Client: The target is a probable chorismate pyruvate-lyase from Gammaproteobacteria, possibly just one domain of it.

Its sequence is: MKKINKFLSKEPAWRPVEEWSPDELPPSVKDWLSESGSLTRRIKNNFAGEFGVQLQEQGHGQALPDDAKQLMIGPQGEAFIREVVLTVAGNPVVFARTTVPNASLQTLDKLTKLGNIPLGEVIFSYPDLQRPHLQVAKILIQDLSEHTAKMLGGDEHVWARRNTYKIEGCLFLVSEFFLPIMFEA

The starting 90-residue minibinder is: GYEEMLEYYQELLAELQEALEATDDPRQKRILRQQIQYVKNMIQVLEYMLWLIENADDMEPEEFERDMQEAEEQLEELIQMLEDHIEKNA

Predicted structure:
Amino acid sequence: MKKINKFLSKEPAWRPVEEWSPDELPPSVKDWLSESGSLTRRIKNNFAGEFGVQLQEQGHGQALPDDAKQLMIGPQGEAFIREVVLTVAGNPVVFARTTVPNASLQTLDKLTKLGNIPLGEVIFSYPDLQRPHLQVAKILIQDLSEHTAKMLGGDEHVWARRNTYKIEGCLFLVSEFFLPIMFEA
Amino acid sequence: GYEEMLEYYQELLAELQEALEATDDPRQKRILRQQIQYVKNMIQVLEYMLWLIENADDMEPEEFERDMQEAEEQLEELIQMLEDHIEKNA
Repeated sequence: MKKINKFLSKEPAWRPVEEWSPDELPPSVKDWLSESGSLTRRIKNNFAGEFGVQLQEQGHGQALPDDAKQLMIGPQGEAFIREVVLTVAGNPVVFARTTVPNASLQTLDKLTKLGNIPLGEVIFSYPDLQRPHLQVAKILIQDLSEHTAKMLGGDEHVWARRNTYKIEGCLFLVSEFFLPIMFEA
Repeated sequence: GYEEMLEYYQELLAELQEALEATDDPRQKRILRQQIQYVKNMIQVLEYMLWLIENADDMEPEEFERDMQEAEEQLEELIQMLEDHIEKNA
């Protein structure tokens, strides 16, 4: 078994959200992936049960090669990495990964101290927050880690978004992998 | 070119770091730390731009042009932020 983090065995094939046709990306899924505000607030409003954030890992690491390119730090760039699982009533619903380039850590210091605090509570408080890019990927089961693939089973797939954010000139990424339960009506 | 700009900002970084070490004034330290942060970000973008140029033959032309333009825009923004910060604190 080979993996690149706890969730993936292969980097997502990110494409700008506007390049996906309705035949490829169902409108109901696109609506969730295009949420411009707090995902945390939207989950709380749409699901019964207690919302939670389970820290999986945070600290010094390396950006995934394509993430490093998106952040303009080269394919092997060092970064602060935070990985969490968002839960409802204790059940996983979203896996999230935040990547902050080392050169931006002083400006973005609050992001390194979140622990179990939802990222949205911090980043949406910045008045100059920009989101220059929103990309989407469809993650097939063979591109998930062995553990995650077994958890999902079958021929399921995971929809994901990658937001490129900018605060005070500093870029950072938030990638969110929506487990299929998010889209089951 | 971008190699000359990189050398310039690397020298500026060293000068700012020496100035930060030489002062005990908290206000001056705060000003210098922010300028150092902008310069570090500019160096990072310049290094990335040079990497793109070195690897251009392995990229689709439209991809290279788009990525380079985005990096140039980011660099210009950081330069403006540094200049504004210097002027505000002159």

Where does the binder sit?

Consultant: Its second and third helices face a patch of target helices and loops around K69 to P75, A103 to Q106, and K166 to G169. Every structure here, and every gain, loss or tie, is computed rather than measured.

Client: What does the binder mutation A71W do? In helix 3, A71 only grazes target M72.

Consultant: The mutant ranks far worse than the start and has no reliable placement on the target. Tryptophan probably needs more room than this position offers.

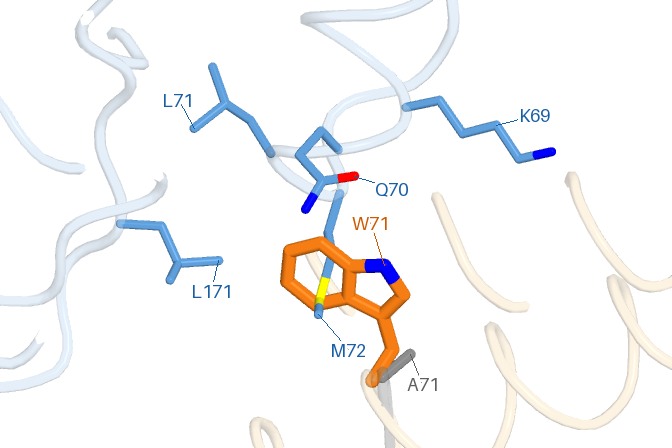
A71W overlaid on the earlier pose near target K69, M72 and L171, with the old side chain gray, the new orange and target residues blue. Throughout, dashed lines are the polar contacts of just the one model drawn; only those that persist from model to model count as bonds in the text.

Client: What about Q44V with M81F? Q44 in helix 2 rests against target I73 and A103, and M81 in helix 3 against target E168 and G169.

Consultant: The pair underperforms in silico. F81 keeps the same partners, while V44 reaches only I73. Valine may be too short, but either mutation could be responsible.

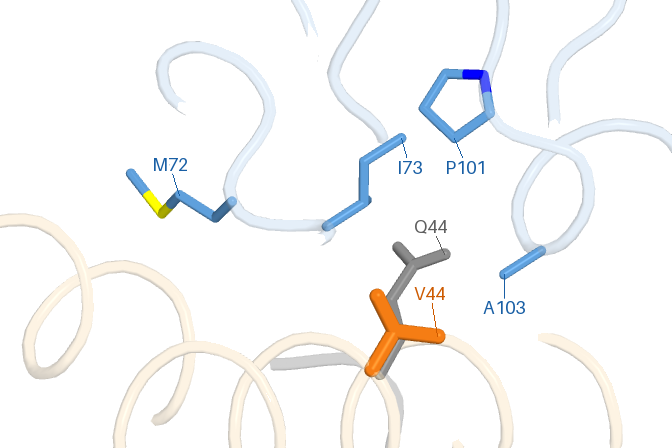
Q44V with target M72, I73, P101 and A103.

Client: And N41W, where the helix 2 asparagine lies against target A103?

Consultant: It comes out far behind in the prediction, with no dependable pose. The large ring likely crowds a close approach between the chains.

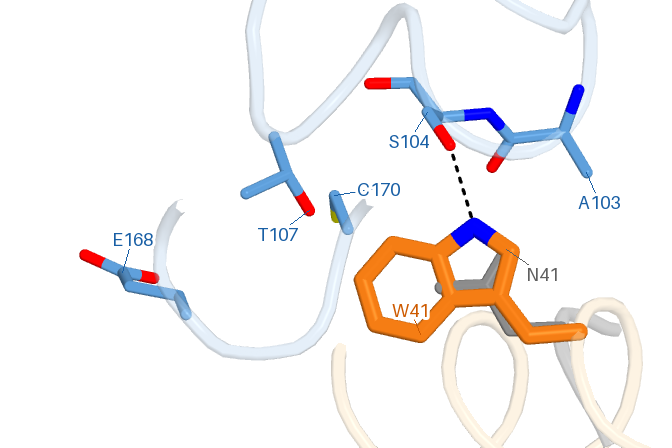
N41W with target A103, S104, T107, E168 and C170.

Client: Binder D67, in helix 3, forms a salt bridge with target K69. How does D67F fare?

Consultant: It ranks about level with the start. F67 makes no lasting target contact, and binder E63 also loses its bridge to K69, suggesting these charge pairs contribute little.

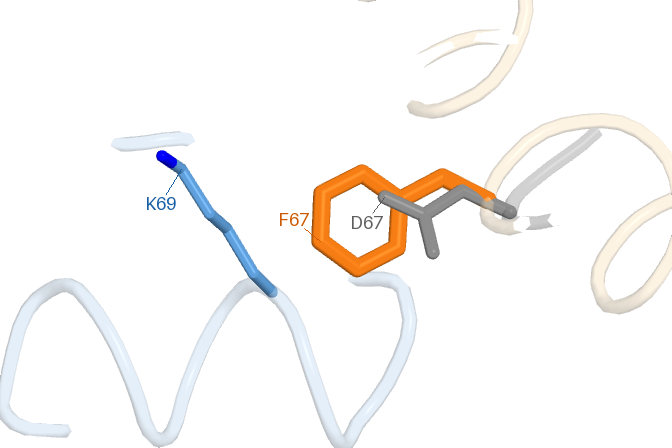
D67F beside target K69.

Client: And D67H, at that same bridge?

Consultant: Another tie. Histidine lies against target K69, perhaps standing in for the bridge, while binder N41 loses touch with target A103.

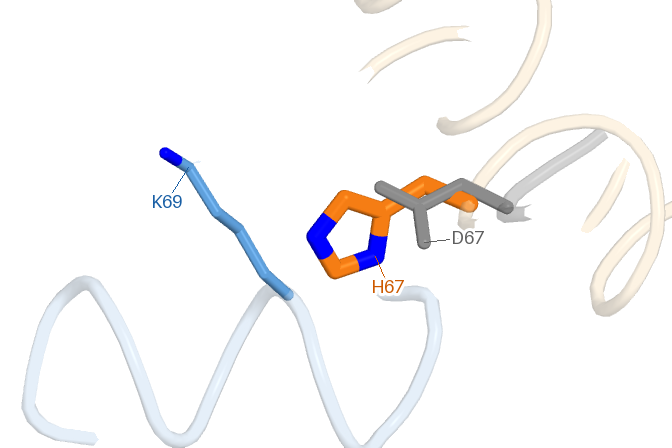
D67H beside target K69.

Client: What if Q44Y replaces the glutamine touching target I73 and A103?

Consultant: That ranks worse. Tyrosine keeps both contacts, but binder Q37 loses its hydrogen bond to the A103 backbone. Slender, flexible glutamine may fit here better than either a ring or a short branch.

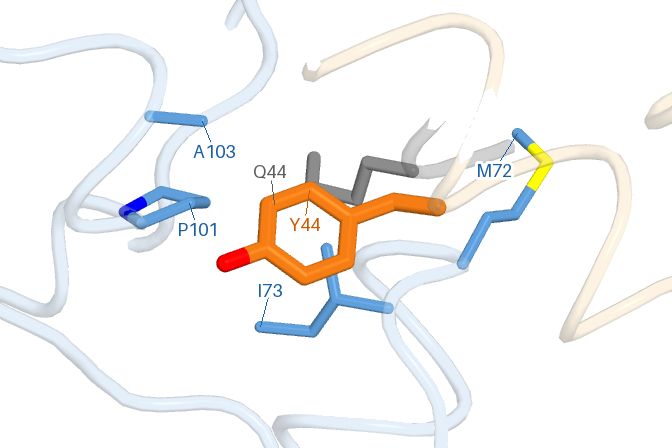
Q44Y with target M72, I73, P101 and A103.

Client: In helix 3, Q74 touches target M72 and hydrogen-bonds to target K166 and the G169 backbone. What does Q74R do?

Consultant: It outperforms the start in silico and becomes the best design so far. Arginine keeps the M72 and G169 contacts and reaches target L171. Binder Q37 gains a hydrogen bond to target T107 and contact with C170, and binder N41 trades target A103 for a hydrogen bond to the G169 backbone. These gains apparently outweigh some lost packing elsewhere and a positive charge near K166.

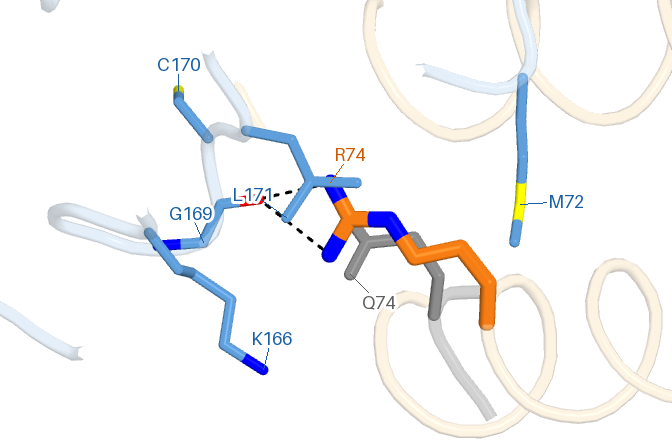
Q74R with target M72, K166, G169, C170 and L171.

Client: Building on that, what about M42I? This helix 2 methionine has no consistent target contact.

Consultant: The ranking hardly moves, so M42 stays. Isoleucine does not engage the target either.

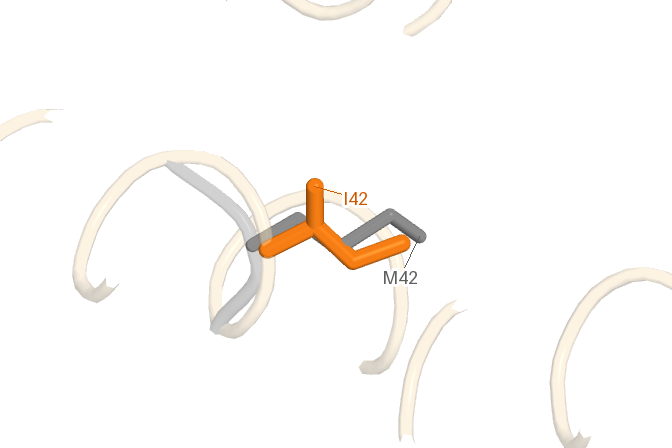
M42I, with no target residue close enough to draw.

Client: And Y38K with W51Y, both in helix 2? Y38 just brushes target E168, and W51 rests on target P75.

Consultant: This mutant comes out ahead in the prediction, and both mutations carry forward. Y51 still rests on P75, as aromatic rings often do on proline, while K38 has no stable partner. The contacts do not explain the gain or show which mutation supplies it.

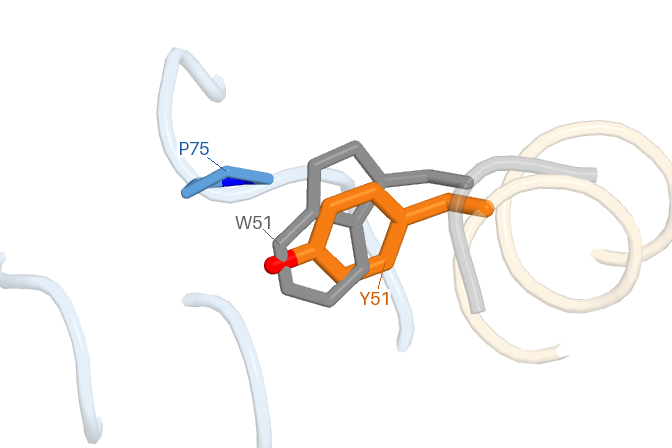
W51Y beside target P75.

Client: How about Y48T with R74E? Y48, in helix 2, now lies over target M72 and I73, while R74 contacts target M72, L171 and G169.

Consultant: It ranks far worse than the best design so far. T48 touches M72 and bonds to its backbone but misses I73. E74 keeps M72 and forms a salt bridge with target K166, yet loses L171 and G169. The new polar contacts probably cannot replace what the larger side chains provide, though the two effects cannot be separated.

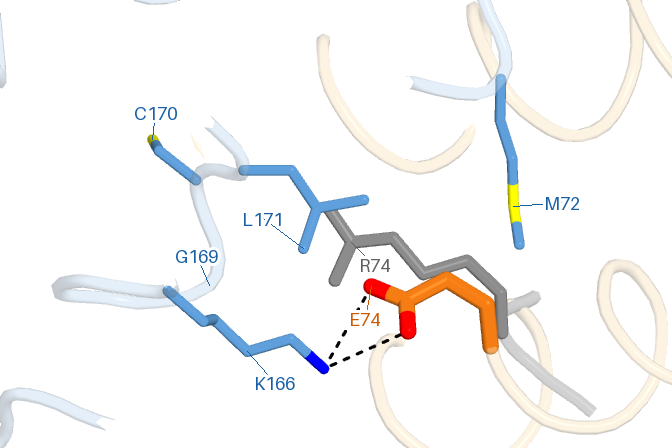
R74E with target M72, K166, G169, C170 and L171.

Client: Y48M with Y51R replaces the rings on target M72, I73 and P75. What happens?

Consultant: The mutant underperforms in silico. M48 keeps M72 and R51 keeps P75, but neither M48 nor binder Q44 touches I73. Uncovering that hydrophobic residue may be the cost, although Y51R could contribute.

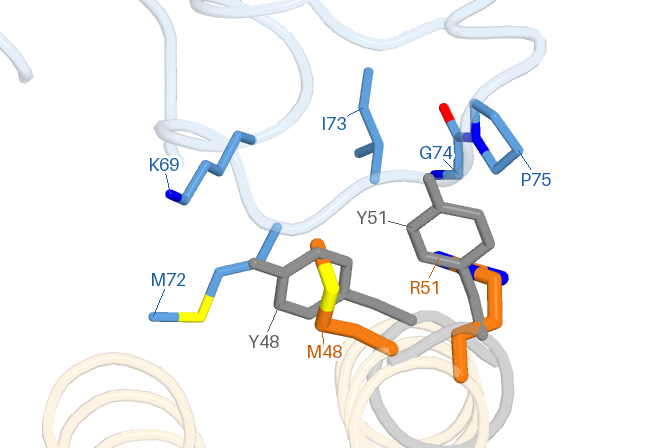
Y48M and Y51R with target K69, M72, I73, G74 and P75.

Client: K40, in helix 2, only skims target A103 and Q106. What about K40I?

Consultant: It ranks better and joins the best design so far. Isoleucine settles against A103, whose methyl group likely suits a nonpolar neighbour more than a charged one.

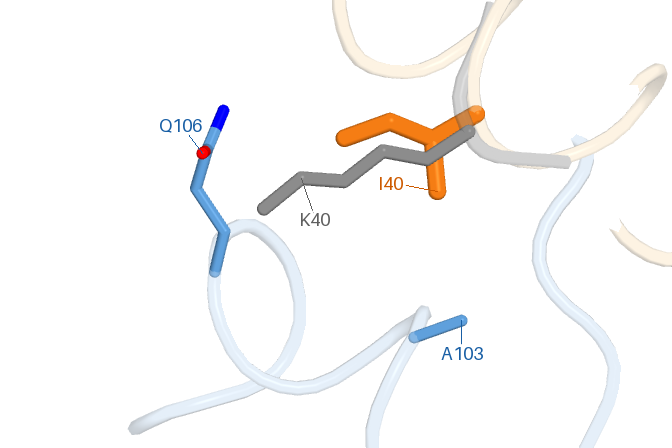
K40I with target A103 and Q106.

Client: And Q37S with Y48I? In helix 2, Q37 hydrogen-bonds to target T107 and the A103 backbone and touches C170, while Y48 covers target M72 and I73.

Consultant: The prediction puts it far behind, without a trustworthy pose. Serine is probably too short for those bonds, and isoleucine lacks tyrosine's broad face, but neither is tested alone.

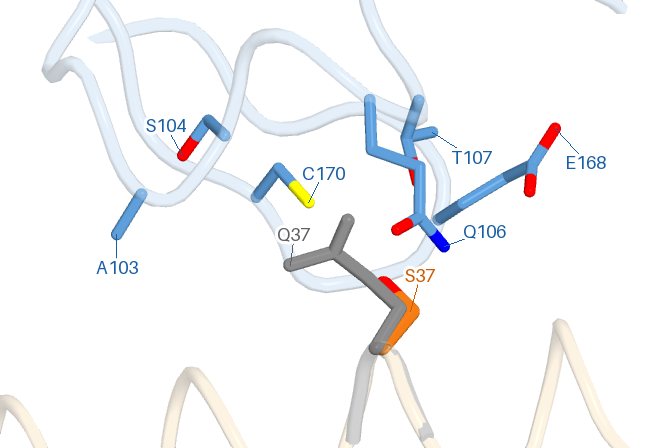
Q37S overlaid on the earlier pose near target A103, T107 and C170.

Client: What does E76Q do, at a helix 3 position with no regular target partner?

Consultant: It ranks about the same and is not kept. Glutamine finds no partner either, so this charge seems unimportant.

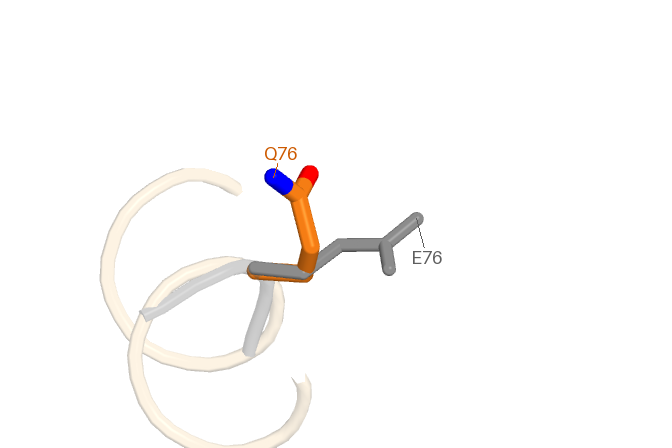
E76Q, with no target residue near enough to show.

Client: What about N41M with E70W? N41 bonds to the target G169 backbone, and E70 in helix 3 scarcely reaches target M72.

Consultant: It underperforms by a wide margin in silico. M41 touches target A103, S104 and C170, and W70 touches target M72, P132, H133 and L171. However, the backbone bond disappears, and binder Q37 and I40 lose their packing. Added bulk from either mutation may disturb the fit of helix 2.

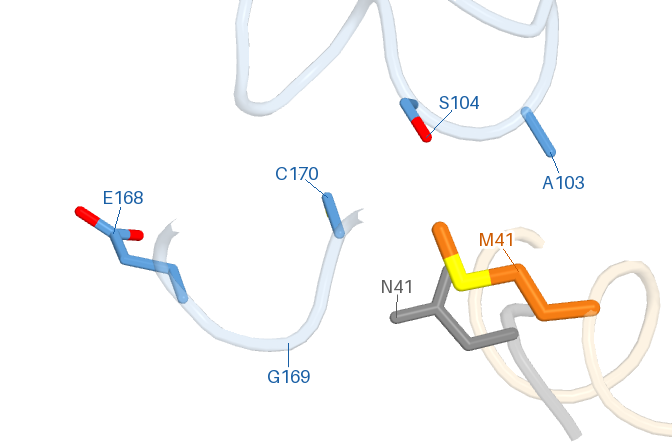
N41M with target A103, S104, E168, G169 and C170.

Client: And M68L? This helix 3 methionine makes no sustained target contact.

Consultant: The prediction is essentially unchanged, and M68 stays. Leucine also lacks a target partner, which may be why.

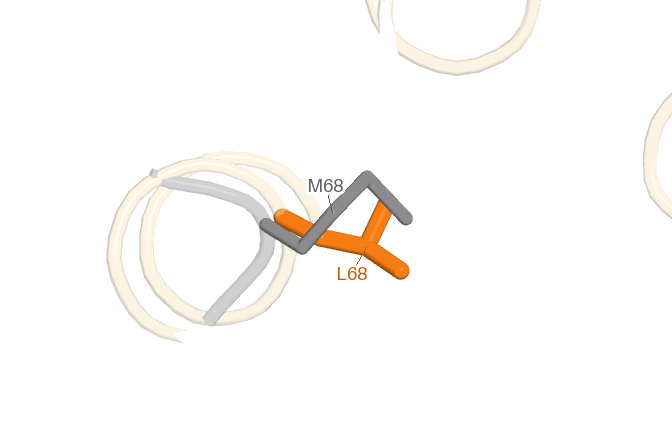
M68L, with no target residue within drawing range.

Client: R74Q restores the original residue where arginine contacts target M72, L171 and G169. How does it compare?

Consultant: It ranks far worse than the best design so far. Glutamine keeps M72 and G169 and bonds to target K166, but loses L171, while binder Q37 loses target T107 and C170. This mirrors Q74R, suggesting arginine's reach helps seat the neighbouring helix too.

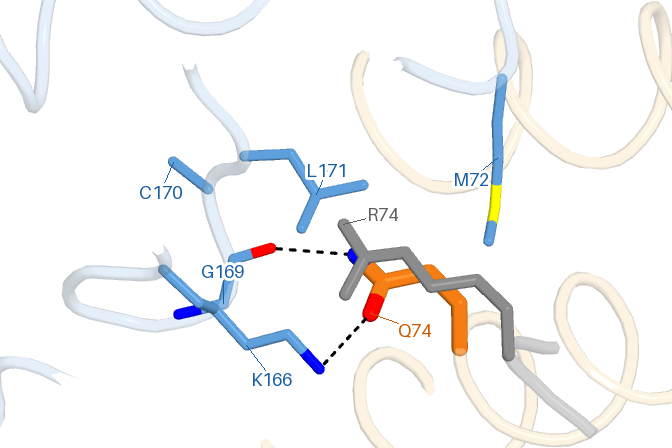
R74Q with target M72, K166, G169, C170 and L171.

Client: Which design is best overall?

Consultant: The one carrying Y38K, K40I, W51Y and Q74R. It ranks far better than the start, with a confidently predicted interface.

Its sequence is: GYEEMLEYYQELLAELQEALEATDDPRQKRILRQQIQKVINMIQVLEYMLYLIENADDMEPEEFERDMQEAEERLEELIQMLEDHIEKNA

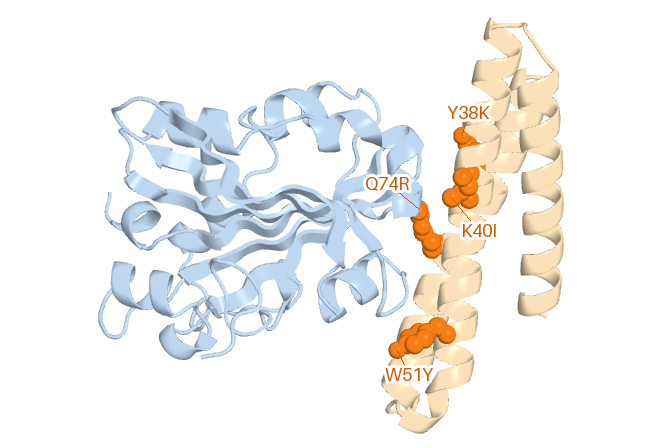
The final complex, with the target pale blue, the binder pale orange and side chains that differ from the start as orange spheres.

Client: So what does this target want from a binder?

Consultant: On helix 3, the predictions favor arginine at 74, spanning target M72 and L171 and bonding to the G169 backbone. On helix 2, they favor nonpolar isoleucine at 40 against target A103, hydrogen-bonding amides at 37 and 41, and glutamine at 44 beside target I73. Tyrosines at 48 and 51 cover target M72, I73 and P75, though the evidence for positions 37, 48 and 51 comes only from paired mutations.

Binder E63 and D67 pair with target K69, and binder E77 with target K166, but the K69 bridges appear dispensable. Positions 42, 68 and 76 tolerate the conservative changes tried. The predictions disfavor large rings at 41, 44 and 71, shorter side chains at 74, and the combinations that remove Y48.